Designing a minibinder against omega-amidase YafV

The target is omega-amidase YafV from Gammaproteobacteria, and the sequence used here may be one domain of it. The binding site consists mostly of beta strands, with hydrophobic side chains alongside polar and charged ones.

Target sequence: MHYKRSLVRLTAFLLVEPGGTVHFYDKRHLFRMADEHLHYKAGNARVIVEWRGWRILPLVCYDLRFPVWSRNLNDYDLAIYVANWPAPRSLHWQALLTARAIENQAYVAGCNRVGSDGNGCHYRGDSRVINPQGEIIATADAHQATRIDAELSMVALREYREKFPAWRDADEFRLW

Starting binder, 63 residues: DPLTFRGYLATELDDDDPDLEEYDVLQSVRLSPANPDGDDDPDRATATARSDAEAEIVRFPKQ

Predicted structure:
Amino acid sequence: MHYKRSLVRLTAFLLVEPGGTVHFYDKRHLFRMADEHLHYKAGNARVIVEWRGWRILPLVCYDLRFPVWSRNLNDYDLAIYVANWPAPRSLHWQALLTARAIENQAYVAGCNRVGSDGNGCHYRGDSRVINPQGEIIATADAHQATRIDAELSMVALREYREKFPAWRDADEFRLW
Amino acid sequence: DPLTFRGYLATELDDDDPDLEEYDVLQSVRLSPANPDGDDDPDRATATARSDAEAEIVRFPKQ
Repeated sequence: MHYKRSLVRLTAFLLVEPGGTVHFYDKRHLFRMADEHLHYKAGNARVIVEWRGWRILPLVCYDLRFPVWSRNLNDYDLAIYVANWPAPRSLHWQALLTARAIENQAYVAGCNRVGSDGNGCHYRGDSRVINPQGEIIATADAHQATRIDAELSMVALREYREKFPAWRDADEFRLW
Repeated sequence: DPLTFRGYLATELDDDDPDLEEYDVLQSVRLSPANPDGDDDPDRATATARSDAEAEIVRFPKQ
């Protein structure tokens, strides 16, 4: 009964591979309607990974619904969401990814599974990369196991943030 | 030097080895230099997102 012996374990992780280093991010927001709260413990910390001057915030699935957790504190340039986001709520996946890119003035990459799981839930993918202005710069065809590529520009990101420095007017807040 | 983020939603621990956690991985996002064979421009990167129809099983030591 390996999976049912503990109320505490990671619900998601992120692997970063140069040199085999592994970073873990624990999903902050457990999906109660799928009973995640009965089997897992929520995370309590964001992880920022630096790579070649890019600052990267990995997030998981249901975290997408909670903007306060991803609110840019001038500390990331790209947010990555990995998800098993069900097909009936694909509009929310698409709209929320765009909103997160716009409001946080960051690139957003959303990668969602395709196919069906053992519980009859269907997933249509809709993976995409969105620039800080909210434009989709790469997207996958629905229901296809696919690869998408997008070019990211730190120069374009810096120029946009300089021209439209909305981040300076952001509210201060605390999470615990 | 590419960087790969692998994502999954954990569903169960594998108890065949109680010191390891087993994960289904169906998604990855890889960051690569935009021009690995030419100019090394750290201000440009390629993001590659892949969604697979079949999960890869990945195991890690328990934290």

All structures and binding outcomes here are computer predictions, not measurements.

At the start, the binder's fourth strand pairs with the target backbone from Thr146 to Leu152. Its third strand sets Leu31 against target Trp51, Ile56 and Leu78, and Gln27 beside target Ala83 and Asn84. Each round mutates the current lead, the best design so far. Mutations come in pairs, so neither one's effect is isolated.

In round 1, with leucine 31 to methionine and aspartate 43 to proline, predicted binding weakens sharply. No reliable complex emerges, leaving only the old contacts to reason from. Binder Asp43, in a loop, forms a salt bridge with target Arg158 and a backbone hydrogen bond with target Met154. Proline has neither a charge nor a backbone NH, and methionine may fit Leu31's hydrophobic patch less well.

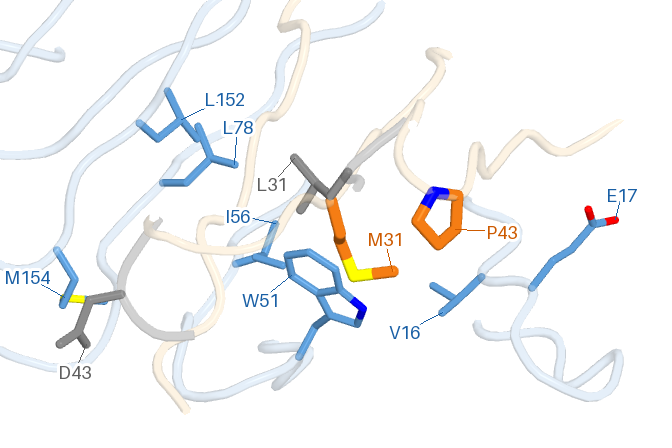
Aspartate 43 to proline and leucine 31 to methionine, overlaid on the earlier pose near target Trp51 and Met154, with old side chains gray, new ones orange and target residues blue. The close-ups each come from a single predicted structure, whose polar contacts are dashed; the description keeps to bonds found in a majority of the models.

In round 2, following leucine 31 to lysine and proline 33 to isoleucine, predicted affinity decreases greatly, and the binder cannot be placed with confidence. Both original third-strand residues touch target Trp51, so adding a charge and removing a rigid ring could each disturb that patch.

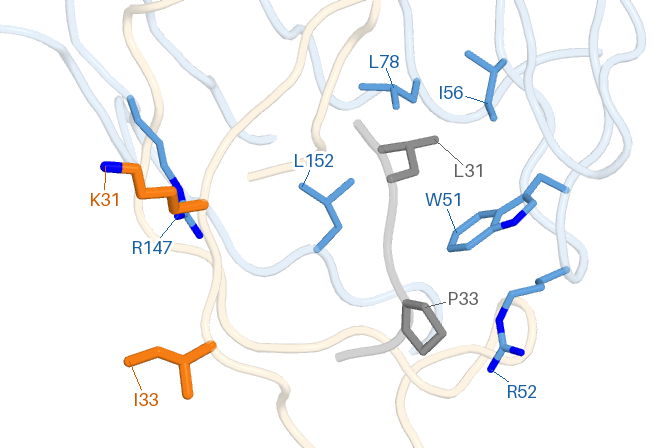
Leucine 31 to lysine and proline 33 to isoleucine, overlaid on the earlier pose near target Trp51 and Arg52.

In round 3, with leucine 9 to phenylalanine and glutamine 27 to valine, modelled affinity falls steeply, leaving the pose uncertain. Valine cannot reproduce glutamine's side-chain hydrogen bonds, and phenylalanine may crowd the spot where binder Leu9 meets target Cys61 and Asn84. The starting design remains the lead.

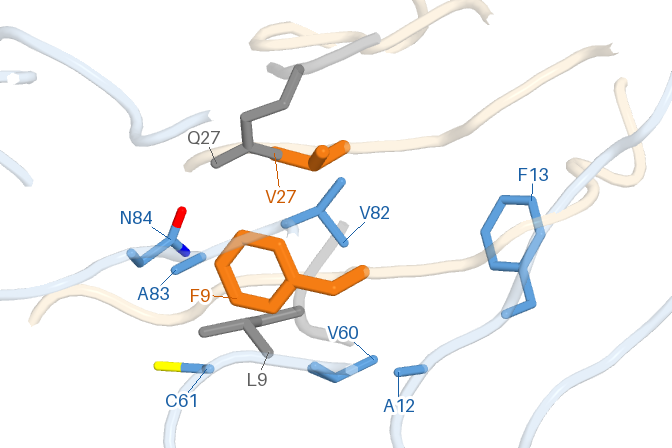
Glutamine 27 to valine and leucine 9 to phenylalanine, overlaid on the earlier pose near target Cys61, Ala83 and Asn84.

Round 4, phenylalanine 5 to leucine with phenylalanine 60 to isoleucine, is predicted to be affinity-enhancing. In the binder's first strand, Phe5 lies against target Leu14, Ile56 and Ile80, whereas Leu5 meets target Leu15, Glu17 and Trp51. Position 60, in the fifth strand, trades packing against target Phe13 and Val22 for glancing contact, and binder Val29 gains target Cys111. Smaller side chains may let the strands settle better. Both mutations carry forward.

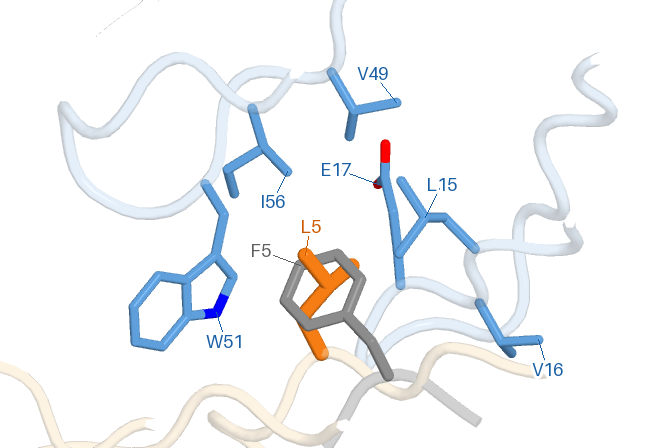
Phenylalanine 5 to leucine near target Leu15, Glu17 and Trp51, with the old binder overlaid on the new pose.

Round 5 takes serine 32 to glutamate and aspartate 40 to glutamate, and computed binding is down against the current lead. Position 32 only grazes target Trp51 either way. The binder loop, however, loses Asp40's salt bridge to target Arg52 and Pro42's backbone hydrogen bond to target Trp54. Position 40 keeps its charge, which suggests that length matters too.

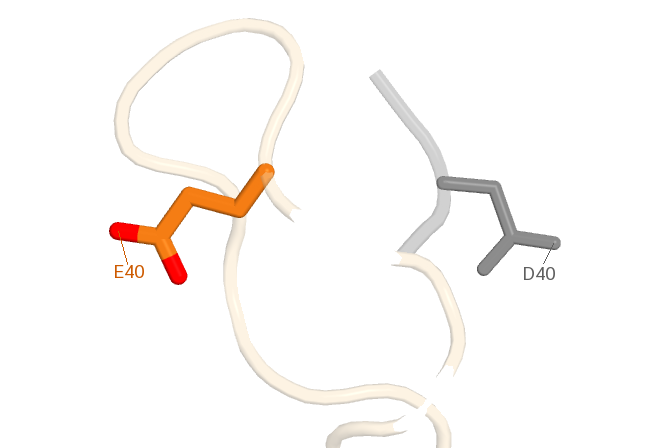
Aspartate 40 to glutamate, with the old binder overlaid on the new pose.

In round 6, the binder is changed by serine 51 to leucine and isoleucine 60 to tryptophan. What follows is a predicted impairment of binding. Leu51 keeps its backbone pairing but replaces serine's hydrogen bond to target Asn112 with packing, while Trp60 rests on target Leu14, Val16 and Val22. The added hydrophobic contact may not repay the lost polar bond.

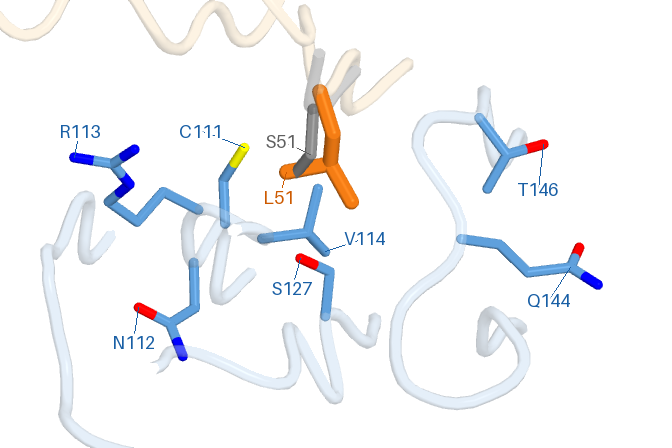
Serine 51 to leucine near target Cys111, Asn112 and Ser127.

In round 7, with leucine 31 to isoleucine and arginine 44 to aspartate, predicted binding weakens greatly, with no dependable pose. Binder Arg44, in the fourth strand, forms a salt bridge with target Glu151, which aspartate would probably repel. Isoleucine stays hydrophobic but branches nearer the backbone, possibly spoiling the fit.

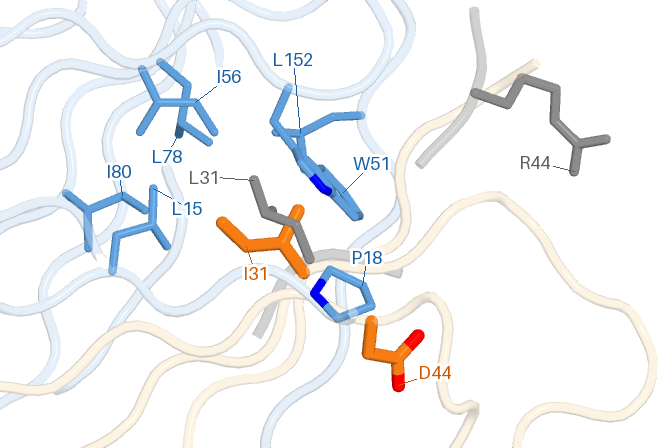
Leucine 31 to isoleucine and arginine 44 to aspartate, with target Trp51, Ile56 and Leu78.

In round 8, following arginine 6 to glycine and leucine 31 to lysine, expected affinity decreases sharply, and the complex is poorly defined. Binder Arg6 pairs with the backbone of target Val16. Flexible glycine may loosen that strand, while lysine again brings charge to a hydrophobic patch.

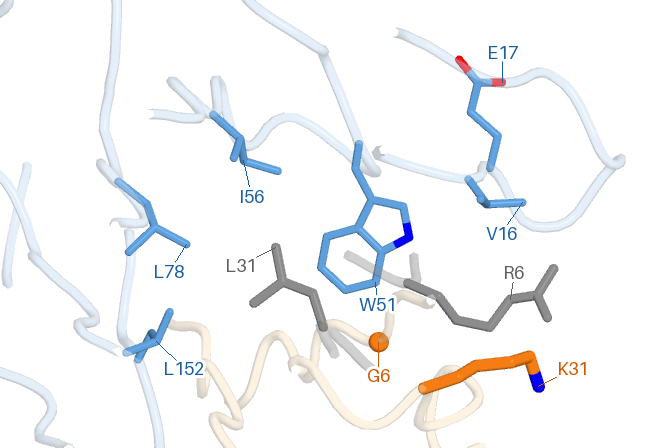
Leucine 31 to lysine and arginine 6 to glycine, overlaid on the earlier pose near target Val16 and Trp51.

In round 9, with glutamate 21 to leucine and proline 33 to valine, modelled affinity falls a long way. Position 21 has no stable target contact in either form, and Val33 touches target Arg52 as proline does. Elsewhere, binder Leu31 and Ala45 lose target Trp51, and binder Leu26 loses target Arg113, although some new packing appears. Proline may help hold its neighbours in place.

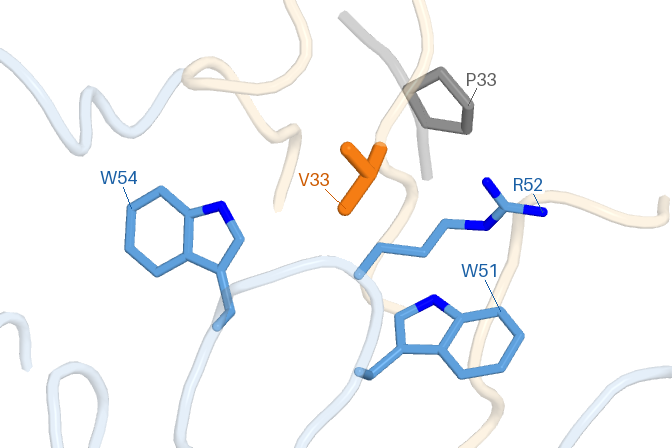
Proline 33 to valine near target Trp51, Arg52 and Trp54.

Round 10, leucine 5 to methionine with alanine 47 to glycine, is predicted to be strongly affinity-reducing and yields no trustworthy pose. Binder Ala47 pairs with the backbone of target Ala150 and touches target Leu152. Glycine removes the methyl group and may destabilize the strand, while methionine may sit differently against target Trp51.

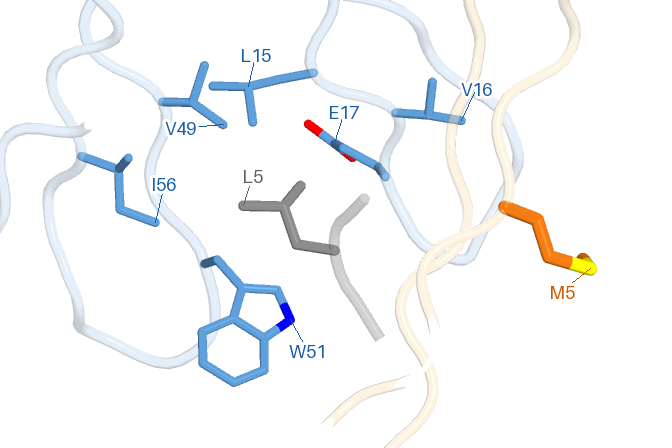
Leucine 5 to methionine, overlaid on the earlier pose near target Leu15, Glu17 and Trp51.

Round 11 takes glutamine 27 to arginine and alanine 45 to proline, and computed binding is down. Arg27 gives up the hydrogen bonds to target Ala83 and Asn84 and sits near target Arg113, where like charges probably repel. Pro45 largely keeps alanine's contacts, but nearby binder Asp43 loses its salt bridge. The round 4 design remains the lead.

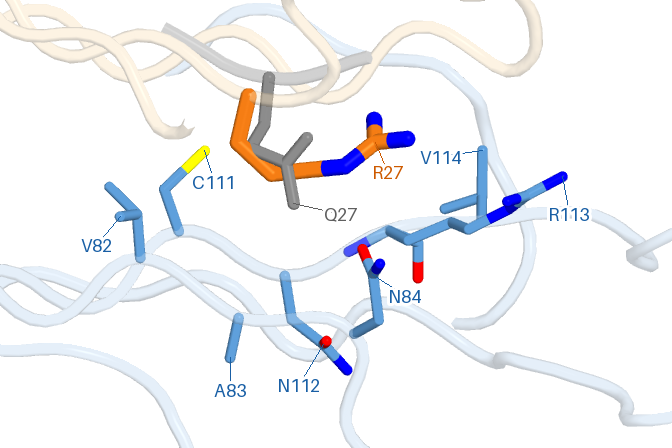
Glutamine 27 to arginine near target Ala83, Asn84 and Arg113.

In round 12, the binder is changed by arginine 6 to glutamate and aspartate 15 to serine. What follows is a predicted enhancement of binding. Glu6 keeps the backbone bond to target Val16, and loop position 15 makes no lasting contact before or after, so neither explains the gain directly. The first strand may simply lie better: binder Leu9 and Thr11 now engage target Thr11, and binder Glu12 pairs with the backbone of target Leu10. Both mutations are kept.

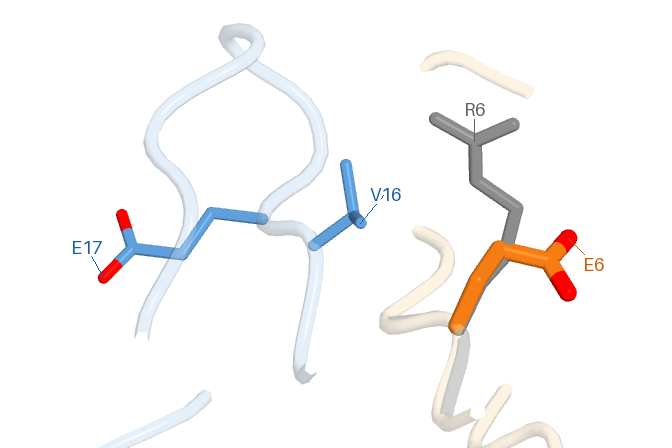
Arginine 6 to glutamate near target Val16 and Glu17.

In round 13, with leucine 31 to glutamate and alanine 45 to isoleucine, predicted binding weakens. Glu31 still touches target Trp51 and Leu78 but loses Ile56, while Ile45 adds packing against target Leu152. A carboxylate is probably costly on this hydrophobic surface, and the extra bulk at 45 may shift the binder.

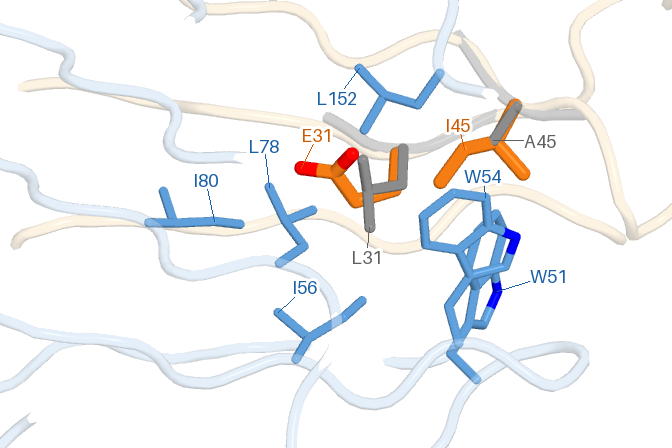
Alanine 45 to isoleucine and leucine 31 to glutamate near target Trp51, Ile56 and Leu152.

In round 14, following proline 2 to valine and glutamine 27 to valine, expected affinity decreases relative to the current lead. Pro2 only brushes the target, whereas Val2 gains a backbone bond to target Glu17. Val27 keeps packing against target Cys111, Asn112 and Arg113 but loses glutamine's hydrogen bonds, the likelier source of the decline.

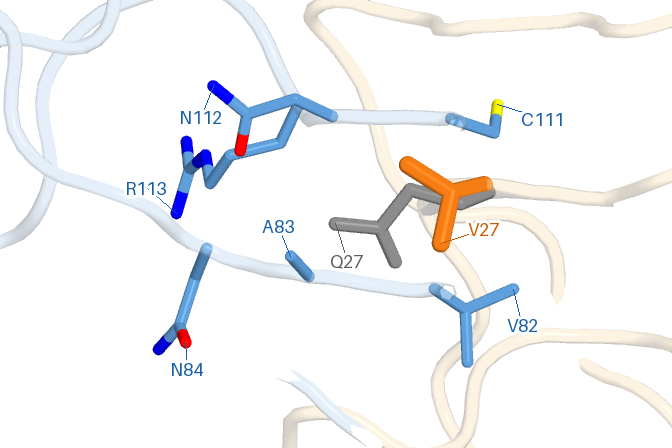
Glutamine 27 to valine near target Val82, Asn84 and Cys111.

In round 15, with leucine 9 to valine and aspartate 43 to lysine, modelled affinity falls. Val9 exchanges target Thr11 and Ala83 for Phe13, and the hydrogen bonds gained in round 12 disappear. Lys43 keeps its backbone bond but loses the salt bridge to target Arg158. Either loss could account for the result.

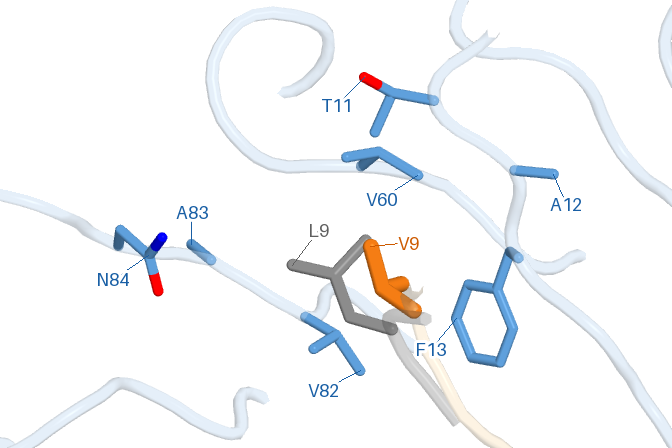
Leucine 9 to valine near target Thr11, Phe13, Val60 and Val82.

Round 16, glutamine 27 to aspartate with aspartate 52 to alanine, is predicted to be roughly affinity-neutral. Asp27 hydrogen-bonds to the backbone of target Arg113 in place of Ala83 and Asn84. Position 52, previously in faint contact, gains a backbone bond to target Val114. Gains and losses seem to balance, and the lead is unchanged.

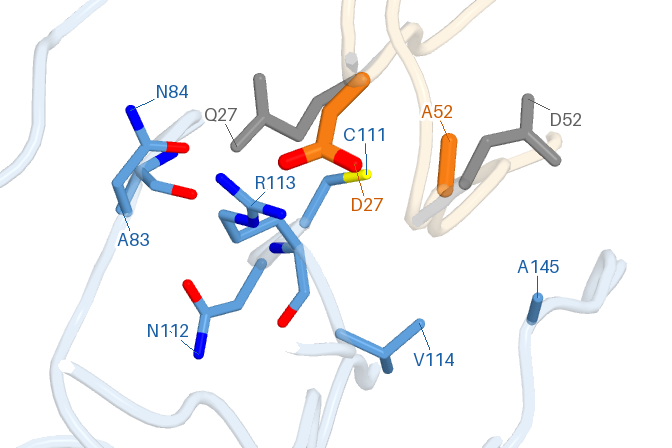
Glutamine 27 to aspartate and aspartate 52 to alanine near target Asn84, Arg113 and Val114.

Round 17 takes threonine 4 to alanine and aspartate 14 to proline, and computed binding is up against the current lead. Both sit in binder loops: before and after, position 4 skims the target around Pro18 and Trp51, and position 14 has no persistent contact. Binder Leu5 gains target Val49, but the contacts otherwise explain little. Proline may stiffen its loop. Both mutations are kept.

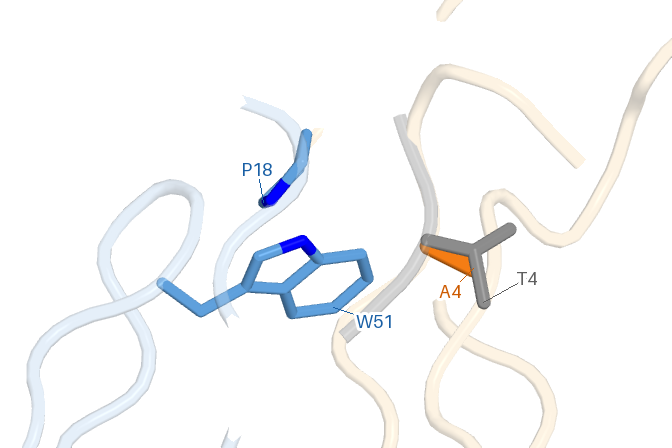
Threonine 4 to alanine near target Pro18 and Trp51.

The best design overall combines the mutations of rounds 4, 12 and 17. It has a confidently modelled interface and is predicted to bind far better than the start.

Final binder: DPLALEGYLATELPSDDPDLEEYDVLQSVRLSPANPDGDDDPDRATATARSDAEAEIVRIPKQ

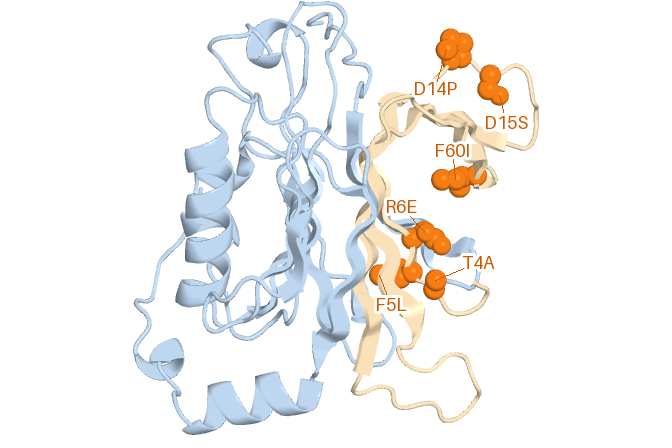
The final complex, with the target pale blue, the binder pale orange and side chains that differ from the start as orange spheres.

The predictions favor a binder that pairs backbones with two stretches of the target, Leu10 to Val16 and Thr146 to Met154. They favor leucines at binder positions 5, 9 and 31 for hydrophobic packing, proline at 33, small alanines at 45 and 47, and hydrogen-bonding side chains at 27 and 51. Binder Asp40, Asp43 and Arg44 supply charges complementary to target Arg52, Arg158 and Glu151, respectively. Ala4, Glu6, Pro14, Ser15 and Ile60 accompany the binder's predicted gains despite little side-chain contact.

Although paired mutations leave individual effects uncertain, the predictions disfavor replacing binder Leu31, putting glycine in the pairing strands, breaking the salt bridges, placing valine or arginine at 27, and adding bulk at 45, 51 or 60.